Editing a minibinder against a NUDIX hydrolase

The target was a NUDIX hydrolase from Alphaproteobacteria.

Target sequence: MLERLATRLRFRFVARQSAIERQAGAIPYSLVDGQVAVLLVTSRRTGRWIFPKGGLMEGLTAHETAAQEALEEAGVEGTVADIPLGSWRTIKRRGVRVTPIEVDMFPLLVTHQHEEWIEKEQRRRHWAGLREARQLLHDPYLADLAMMLRDRV

Starting minibinder: MKFEEGFAAVKKYAEESGGSEDEAELREAFAKFRRKTPSIELLLSGSESILSFFSIYLSIYRR

The two are predicted to dock like this:
């Protein structure tokens, strides 16, 4: 645990707010000669490499939300798992305030890639093998999730 | 995507990046890549992502 000592501060902060924002994200993937390739996108604000994600959508399950975010942010469709590979805990910064979020991450086997999509002009899209993905992904936990995907396919 | 369309993209990139790869060897490598990645034609339609997939394929065989 990277921040066991910080748990006291996070716990006090979270307890005062009573809830952690839940989000859903997709890990879009394909196979290249039996090896996993994953699809990365840049975040809008900082341009960091991440996976598509967003807030839960009304009327959709978490895994359906993940599939919709993959379509909107990365321009891909596929078969999304209904059980997450893991949950990515991160923060959302607003000025001096830090709000914790938890993102359930769902593998999505890509079956179709669009050449035009909603967020094409705001985000870059890049297919990477797992070695390259580990180097590009800003948060090491996301890299760990991509590596775990290798064992499941 | 047709074989020749995908190969043309790969060849163009190789030439523009200053490579001197033999065309016959490049064509053979691309043909093998296509056989080893059978979903590529259904997944990608005229996409520049073909270059990313081919790059990933080649890196698998880097010693």
């Amino acid at each position: 645990m990277l921040e066991r000592l910080a748990t006291r501060l996070r716990f006090r902060f979270v307890a005062r707010q009573s809830a952690i924002e839940r989000q859903a994200g997709a890990i879009p993937y394909s196979l290249v000669d039996g090896q996993v390739a994953v699809l990365l996108v840049t975040s809008r604000r900082t341009g960091r490499w991440i996976f598509p994600k967003g807030g839960l959508m009304e009327g959709l399950t978490a895994h359906e939300t993940a599939a919709q975010e993959a379509l909107e942010e990365a321009g891909v469709e596929g078969t999304v798992a209904d059980i997450p590979l893991g949950s990515w805990r991160t923060i959302k910064r607003r000025g001096v305030r830090v709000t914790p979020i938890e993102v359930d991450m769902f593998p999505l086997l890509v079956t179709h890639q669009h050449e035009e999509w909603i967020e094409k002009e705001q985000r870059r899209r890049h297919w990477a093998g797992l070695r390259e993905a580990r180097q590009l992904l800003h948060d090491p936990y996301l890299a760990d999730l991509a590596m775990m995907l290798r064992d499941r396919v | 995507m047709k074989f020749e369309e995908g190969f043309a993209a790969v060849k163009k990139y190789a030439e523009e990046s200053g490579g001197s790869e033999d065309e016959a060897e490049l064509r053979e490598a691309f043909a093998k890549f296509r056989r080893k990645t059978p979903s590529i034609e259904l997944l990608l339609s005229g996409s520049e992502s073909i270059l990313s997939f081919f790059s990933i394929y080649l890196s698998i065989y880097r010693r």

All structures and binding effects described here came from computation rather than measurement.

Trial 1 put arginine in place of Lys36, in the binder's second helix, and serine in place of Phe53, in its fourth. The lysine had rested against the target's Asp33, and the phenylalanine against its Ser30, Val32 and Trp127. The result was a large predicted loss, with no reliable model of the complex. Arginine keeps the positive charge, so removing the ring from a largely nonpolar patch seemed the likelier cause.

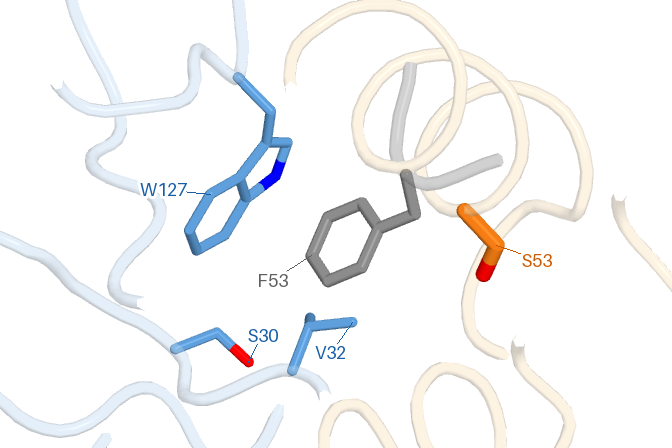
Serine in place of Phe53 near target Ser30, Val32 and Trp127, with the old side chain gray, the new one orange and target residues blue. Dashes in these pictures mark polar contacts in a single prediction; the text goes by what most predictions agree on, which may be fewer bonds.

Trial 2 placed phenylalanine at Ser45, a binder loop residue that had grazed the target's Glu115. The design ranked about the same and was not kept. The ring lay against target Gln113, His114 and Glu115, but covering this polar stretch apparently brought little benefit.

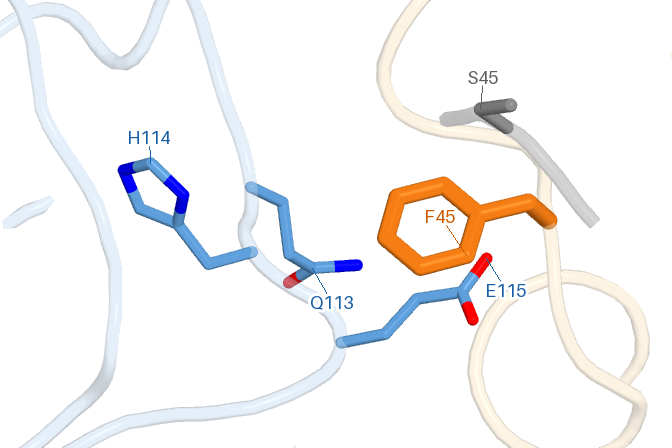
Phenylalanine in place of Ser45, with target Gln113, His114 and Glu115.

Trial 3 tried leucine in place of Ile56 and methionine in place of Tyr57, both in the binder's fourth helix. The isoleucine had touched target Val32, Ala128 and Gly129, and the tyrosine Asp33. This pair was predicted to bind far worse, and its placement was uncertain. Both edits kept hydrophobic bulk, suggesting that shape mattered at one or both sites.

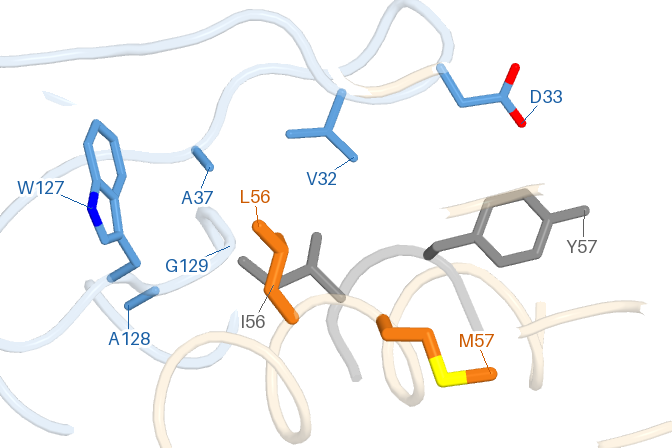
Leucine in place of Ile56 and methionine in place of Tyr57, near target Val32, Asp33, Ala128 and Gly129.

Trial 4 combined tyrosine in place of the binder's Leu44, a loop residue without a steady target contact, with methionine in place of Phe53, the partner of target Ser30, Val32 and Trp127. The edits were expected to reduce affinity. No dependable binding arrangement emerged, though flexible methionine may have been a poor substitute for a flat ring.

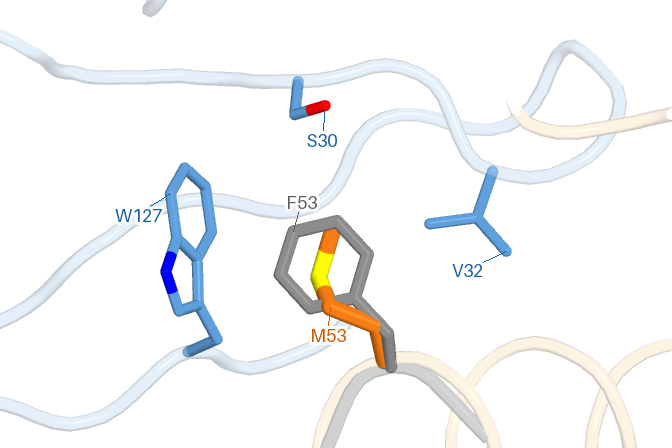
Methionine in place of Phe53, with target Ser30, Val32 and Trp127.

Trial 5 put valine in place of Phe53 and phenylalanine in place of Tyr61, also in the binder's fourth helix. Phe53 had covered the patch around target Trp127, while Tyr61 had hydrogen-bonded to target Asp33. The design ranked far worse and could not be placed with confidence. The smaller side chain, the missing hydroxyl or both could have been responsible.

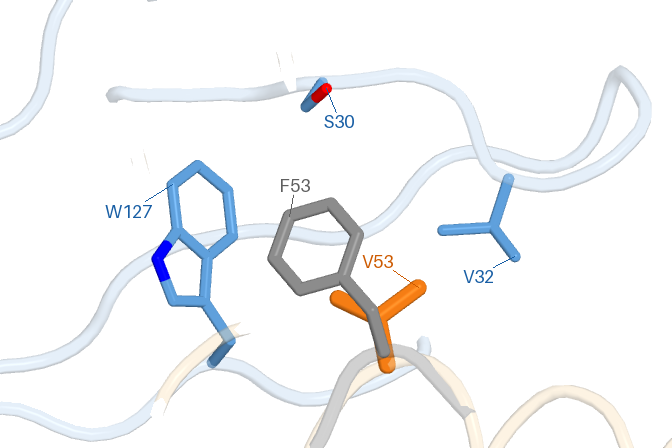
Valine in place of Phe53, laid onto the earlier design's pose, with target Ser30, Val32 and Trp127.

Trial 6 paired arginine in place of the binder's Lys36, which lay against target Asp33, with asparagine in place of its Ser45, which brushed target Glu115. They were predicted to boost binding, and this became the best design so far. Arg36 formed a salt bridge with Asp33, and their backbones shared a hydrogen bond, while Asn45 still only brushed Glu115. Arginine's guanidinium group suits a carboxylate and plausibly helped, although neither edit was tested alone.

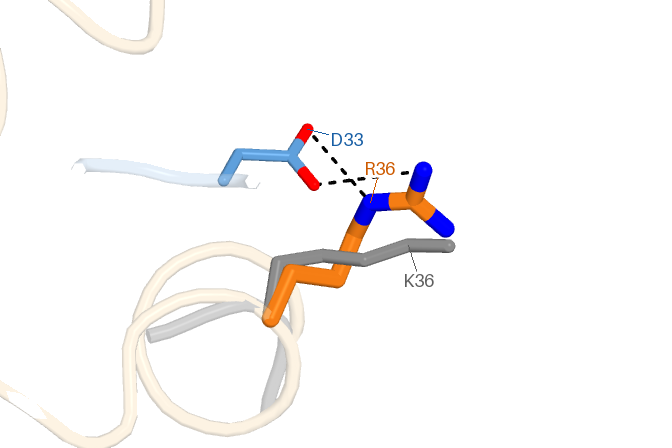
Arginine in place of Lys36, with target Asp33.

Trial 7 introduced phenylalanine in place of Leu44 and lysine in place of Ile60. The binder's loop leucine had skimmed target Gln113, and the isoleucine, in the fourth helix, had leaned on target Gln35. Predicted binding was essentially unchanged, so neither edit was kept. Phe44 reached target Glu115, while Lys60 stayed against Gln35, formed a salt bridge with Asp33 and hydrogen-bonded to its backbone. With Arg36 already there, Asp33 may have had little to gain from another positive partner.

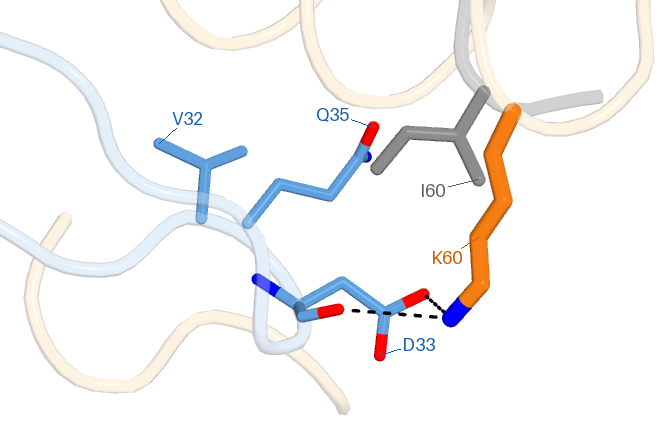
Lysine in place of Ile60, with target Val32, Asp33 and Gln35.

Trial 8 put proline in place of Leu42, in the binder's third helix, and isoleucine in place of Leu51, in the fourth. Leu42 had touched target Thr111, and Leu51 had no lasting target contact. The design ranked better, and both edits were carried forward. Pro42 only grazed Thr111, and Ile51 remained off the interface. Elsewhere, binder Glu48 gained a salt bridge with target Arg125 and Ile56 reached target Ala37, while binder Ser39 and Ser49 lost hydrogen bonds. The edited residues' contacts did not explain the gain, which may have come from a shift in how the helices sat.

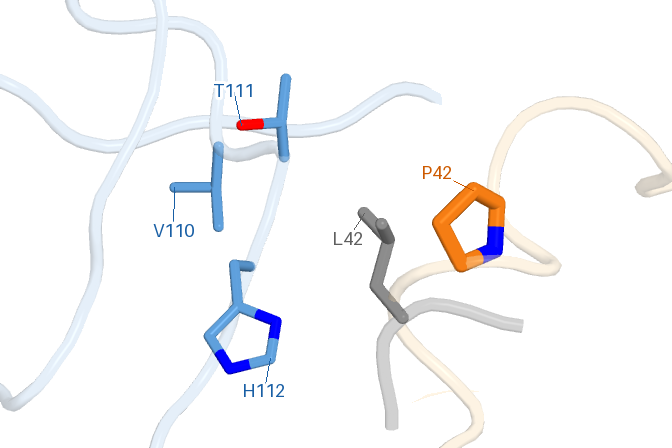
Proline in place of Leu42, with target Val110, Thr111 and His112.

Trial 9 tested tyrosine in place of the binder's Arg36, which had a salt bridge with target Asp33. The edit was predicted to diminish binding and was dropped. Tyrosine made only glancing contact with Asp33, and the neighboring binder Thr37 lost touch with target Val32 and Asp33. A neutral ring evidently could not stand in for the charge pair.

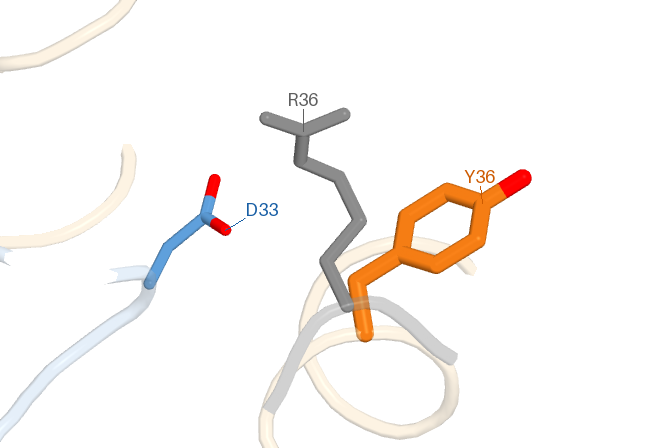
Tyrosine in place of Arg36, with target Asp33.

Trial 10 tried leucine in place of the binder's Ile56, which by then sat among target Val32, Ala37, Trp127 and Ala128. It was predicted to bind worse. Leucine kept those contacts except for Trp127, and binder Phe53 came away from target Ser30. The two side chains are isomers, so this nonpolar site probably preferred isoleucine's branch close to the backbone.

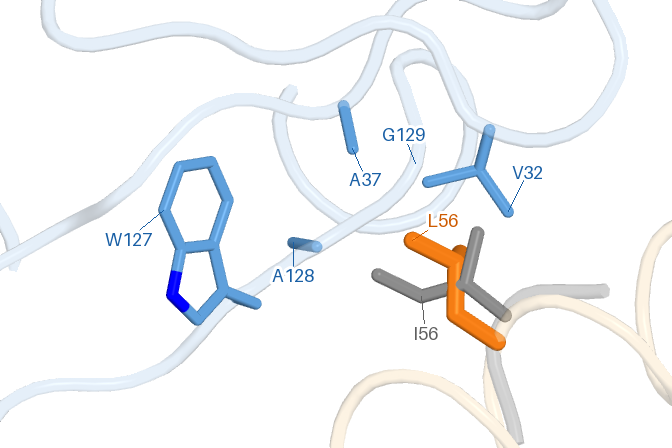
Leucine in place of Ile56, with target Val32, Ala37, Trp127 and Ala128.

Trial 11 placed tyrosine at Ser52 and leucine at Phe53, neighbors in the binder's fourth helix. Both had touched target Trp127, and Phe53 also Ser30 and Val32. The edits were expected to reduce affinity sharply, and gave no trustworthy complex. Tyrosine may have crowded Trp127, or leucine may have failed to fill the ring's space.

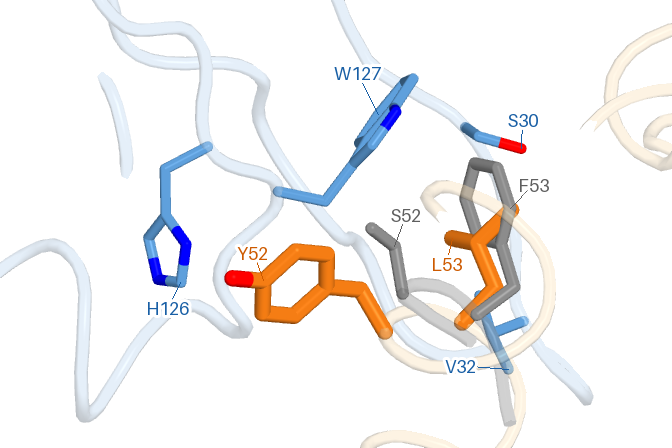
Tyrosine in place of Ser52 and leucine in place of Phe53, near target Ser30, Val32 and Trp127.

Trial 12 used asparagine in place of Gly46, a binder loop residue at the edge of target Glu115, and phenylalanine in place of Tyr61, which hydrogen-bonded to target Asp33. A predicted loss followed. Asn46 settled against Glu115, but Phe61, lacking the hydroxyl, only brushed Asp33. That missing bond was a plausible cause, though the loop may also have needed glycine's flexibility.

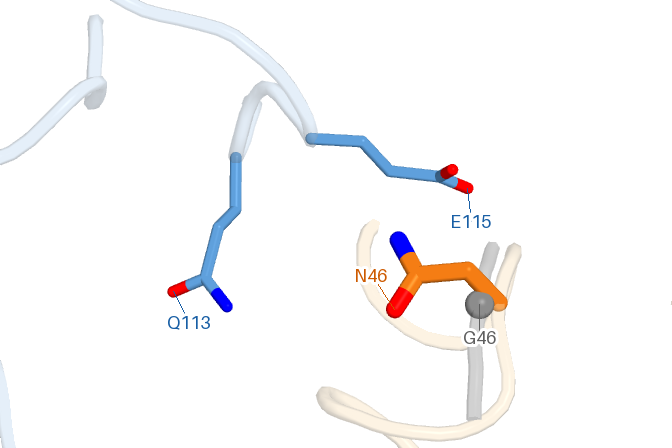
Asparagine in place of Gly46, with target Gln113 and Glu115.

Trial 13 put asparagine in place of Thr37, in the loop after the binder's second helix, where threonine had rested on target Val32 and Asp33. This edit was expected to enhance affinity and gave a new best design so far. Asn37 kept the Val32 contact and hydrogen-bonded to both the backbone and side chain of Asp33, probably because its amide reached farther than threonine's hydroxyl. Binder Asn45 and the backbone of Leu43 also gained hydrogen bonds to target Gln113. The salt bridge from Glu48 to target Arg125 disappeared, so it seemed dispensable.

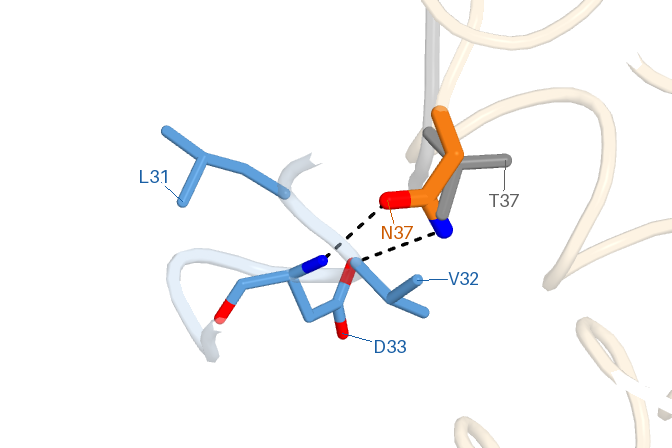
Asparagine in place of Thr37, with target Leu31, Val32 and Asp33.

Trial 14 combined valine in place of Ile40, in the binder's third helix, with histidine in place of Phe53. Ile40 had lightly touched target Ser30, Leu31 and Val32, while Phe53 lay against Ser30, Val32 and Trp127. The design ranked worse. His53 stayed on Trp127 and hydrogen-bonded to Ser30, but both new residues lost Val32, and the binder's hydrogen bonds to target Gln113 broke. A smaller, more polar ring probably covered the patch less well, though valine may have contributed.

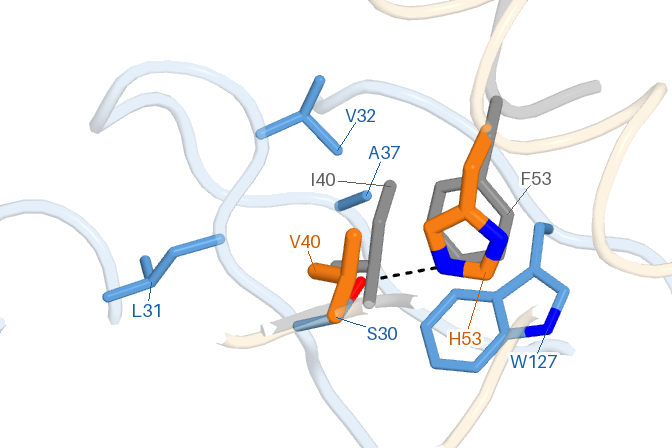
Valine in place of Ile40 and histidine in place of Phe53, near target Ser30, Leu31, Val32 and Trp127.

Trial 15 restored threonine in place of the binder's Asn37, a hydrogen-bond partner of target Asp33, and put phenylalanine in place of Leu43. That third-helix leucine had nestled against target Val110, His112 and Trp127, its backbone bonded to Gln113. The predicted loss was large. Thr37 lacked the bonds to Asp33, while Phe43 moved toward Ser30 and Thr111 and gave up Trp127 and Gln113. The drop exceeded the gain of trial 13, suggesting that the bulkier ring also fitted poorly.

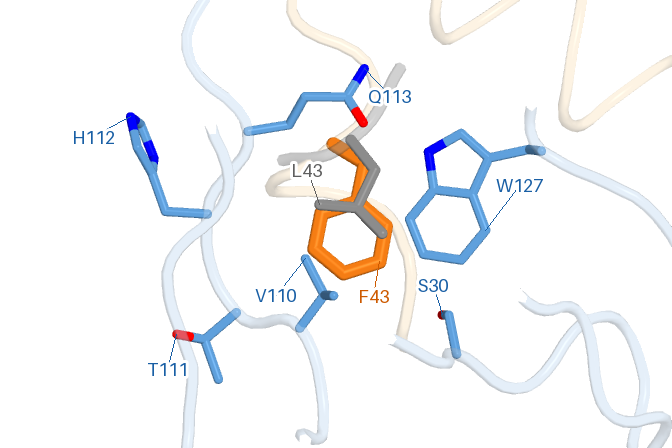
Phenylalanine in place of Leu43, with target Ser30, Val110, Thr111, His112, Gln113 and Trp127.

Trial 16 tried threonine in place of the binder's Ser52, beside target Trp127, and tryptophan in place of Phe53, which spanned target Ser30, Val32 and Trp127. It was predicted to bind much worse. Thr52 hydrogen-bonded to Gln113, and Trp53 bonded to Ser30 and reached Val110 and Gln113 but left Val32. Binder Leu43 lost Trp127 and its bond to Gln113, and Asn37 lost a bond to Asp33. The added bulk seemed to displace existing contacts.

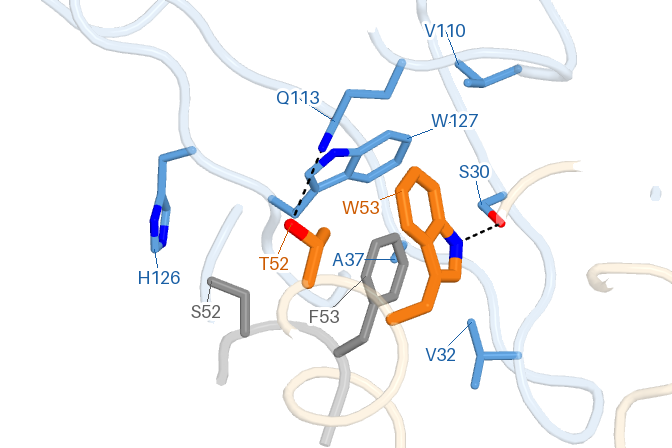
Threonine in place of Ser52 and tryptophan in place of Phe53, near target Ser30, Val32, Val110, Gln113 and Trp127.

Trial 17 put lysine in place of the binder's Tyr57, which lay across target Val32 and Asp33. The edit was predicted to diminish binding greatly. Despite its complementary charge, lysine only grazed Asp33 and lost Val32, as did binder Ile56. The broad ring had probably covered this surface and supported its neighbors in a way a flexible chain could not.

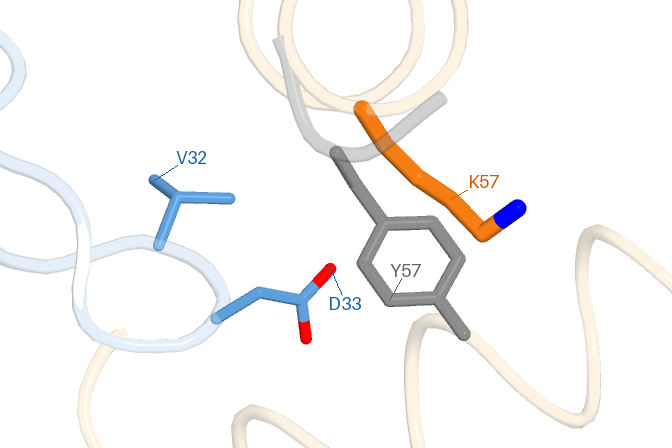
Lysine in place of Tyr57, with target Val32 and Asp33.

Trial 18 paired lysine in place of Phe53 with methionine in place of Tyr57. These binder rings had shared target Val32, with Phe53 extending to Ser30 and Trp127 and Tyr57 to Asp33. The design ranked far worse, with no convincing bound position. Removing both rings while bringing a charge to a nonpolar patch likely undermined the center of the interface.

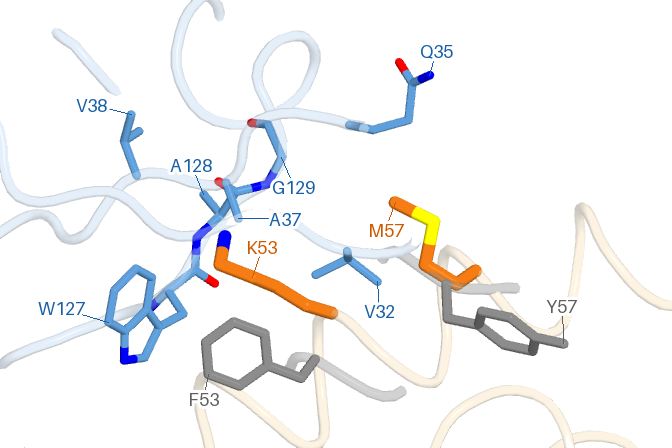
Lysine in place of Phe53 and methionine in place of Tyr57, laid onto the earlier design's pose, near target Val32, Ala37 and Trp127.

Trial 19 tested asparagine in place of the binder's Phe53, again starting from its contacts with target Ser30, Val32 and Trp127. The outcome was a large predicted loss. Asn53 hydrogen-bonded to Ser30 and touched Val32 but no longer reached Trp127, and binder Asn37 and Leu43 lost hydrogen bonds. As a lone edit, this gave the clearest sign that a polar bond could not replace the ring's nonpolar contact.

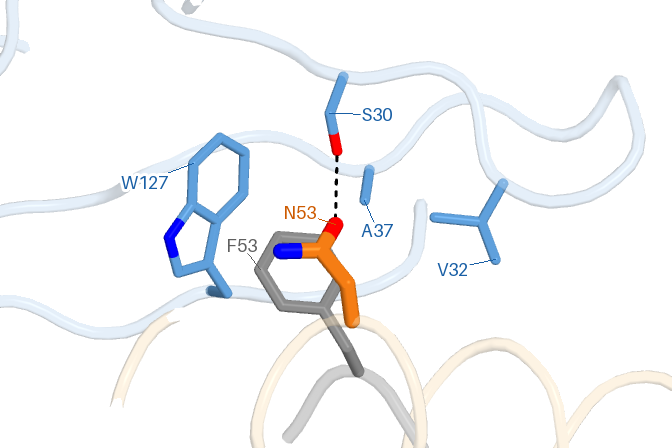
Asparagine in place of Phe53, with target Ser30, Val32, Ala37 and Trp127.

The best design overall came from trial 13 and carried Arg36, Asn37, Pro42, Asn45 and Ile51. It ranked far better than the start, and its interface was modelled with confidence.

Final minibinder: MKFEEGFAAVKKYAEESGGSEDEAELREAFAKFRRRNPSIEPLLNGSESIISFFSIYLSIYRR

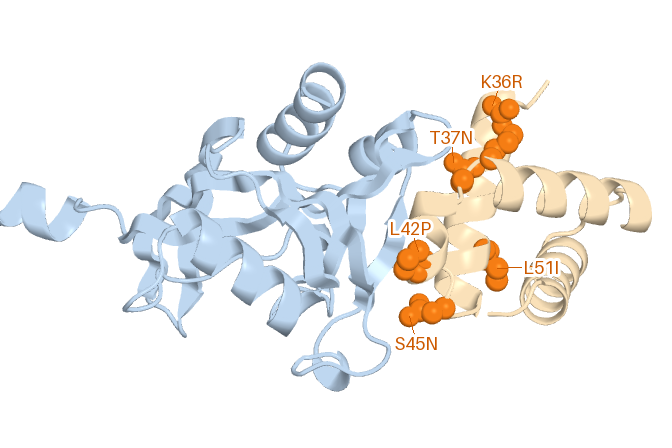
The final complex, with the target pale blue, the binder pale orange and side chains that differ from the start as orange spheres.

The predictions favored a closely fitted hydrophobic center over the target's strand residues Val32, Val110 and Trp127. On the binder, this meant phenylalanine at 53, isoleucine at 56, tyrosine at 57 and probably leucine at 43, with a small serine at 52 beside Trp127. Every design that replaced Phe53 ranked worse, whether the substitute was smaller, larger, polar or charged, although most also carried another edit.

Around that center, the predictions favored polar partners for the target's loop residue Asp33: a positive arginine at binder position 36, an asparagine amide at 37 and probably the tyrosine hydroxyl at 61. Target Gln113 was held by hydrogen bonds from binder Asn45, Ser49 and the backbone of Leu43. Designs with added rings at 44 or 45, or with lysine at 60, showed no predicted gain. The changes to avoid were trading a central ring for a hydrogen bond or a charge, enlarging the central side chains, and removing the polar groups that met Asp33.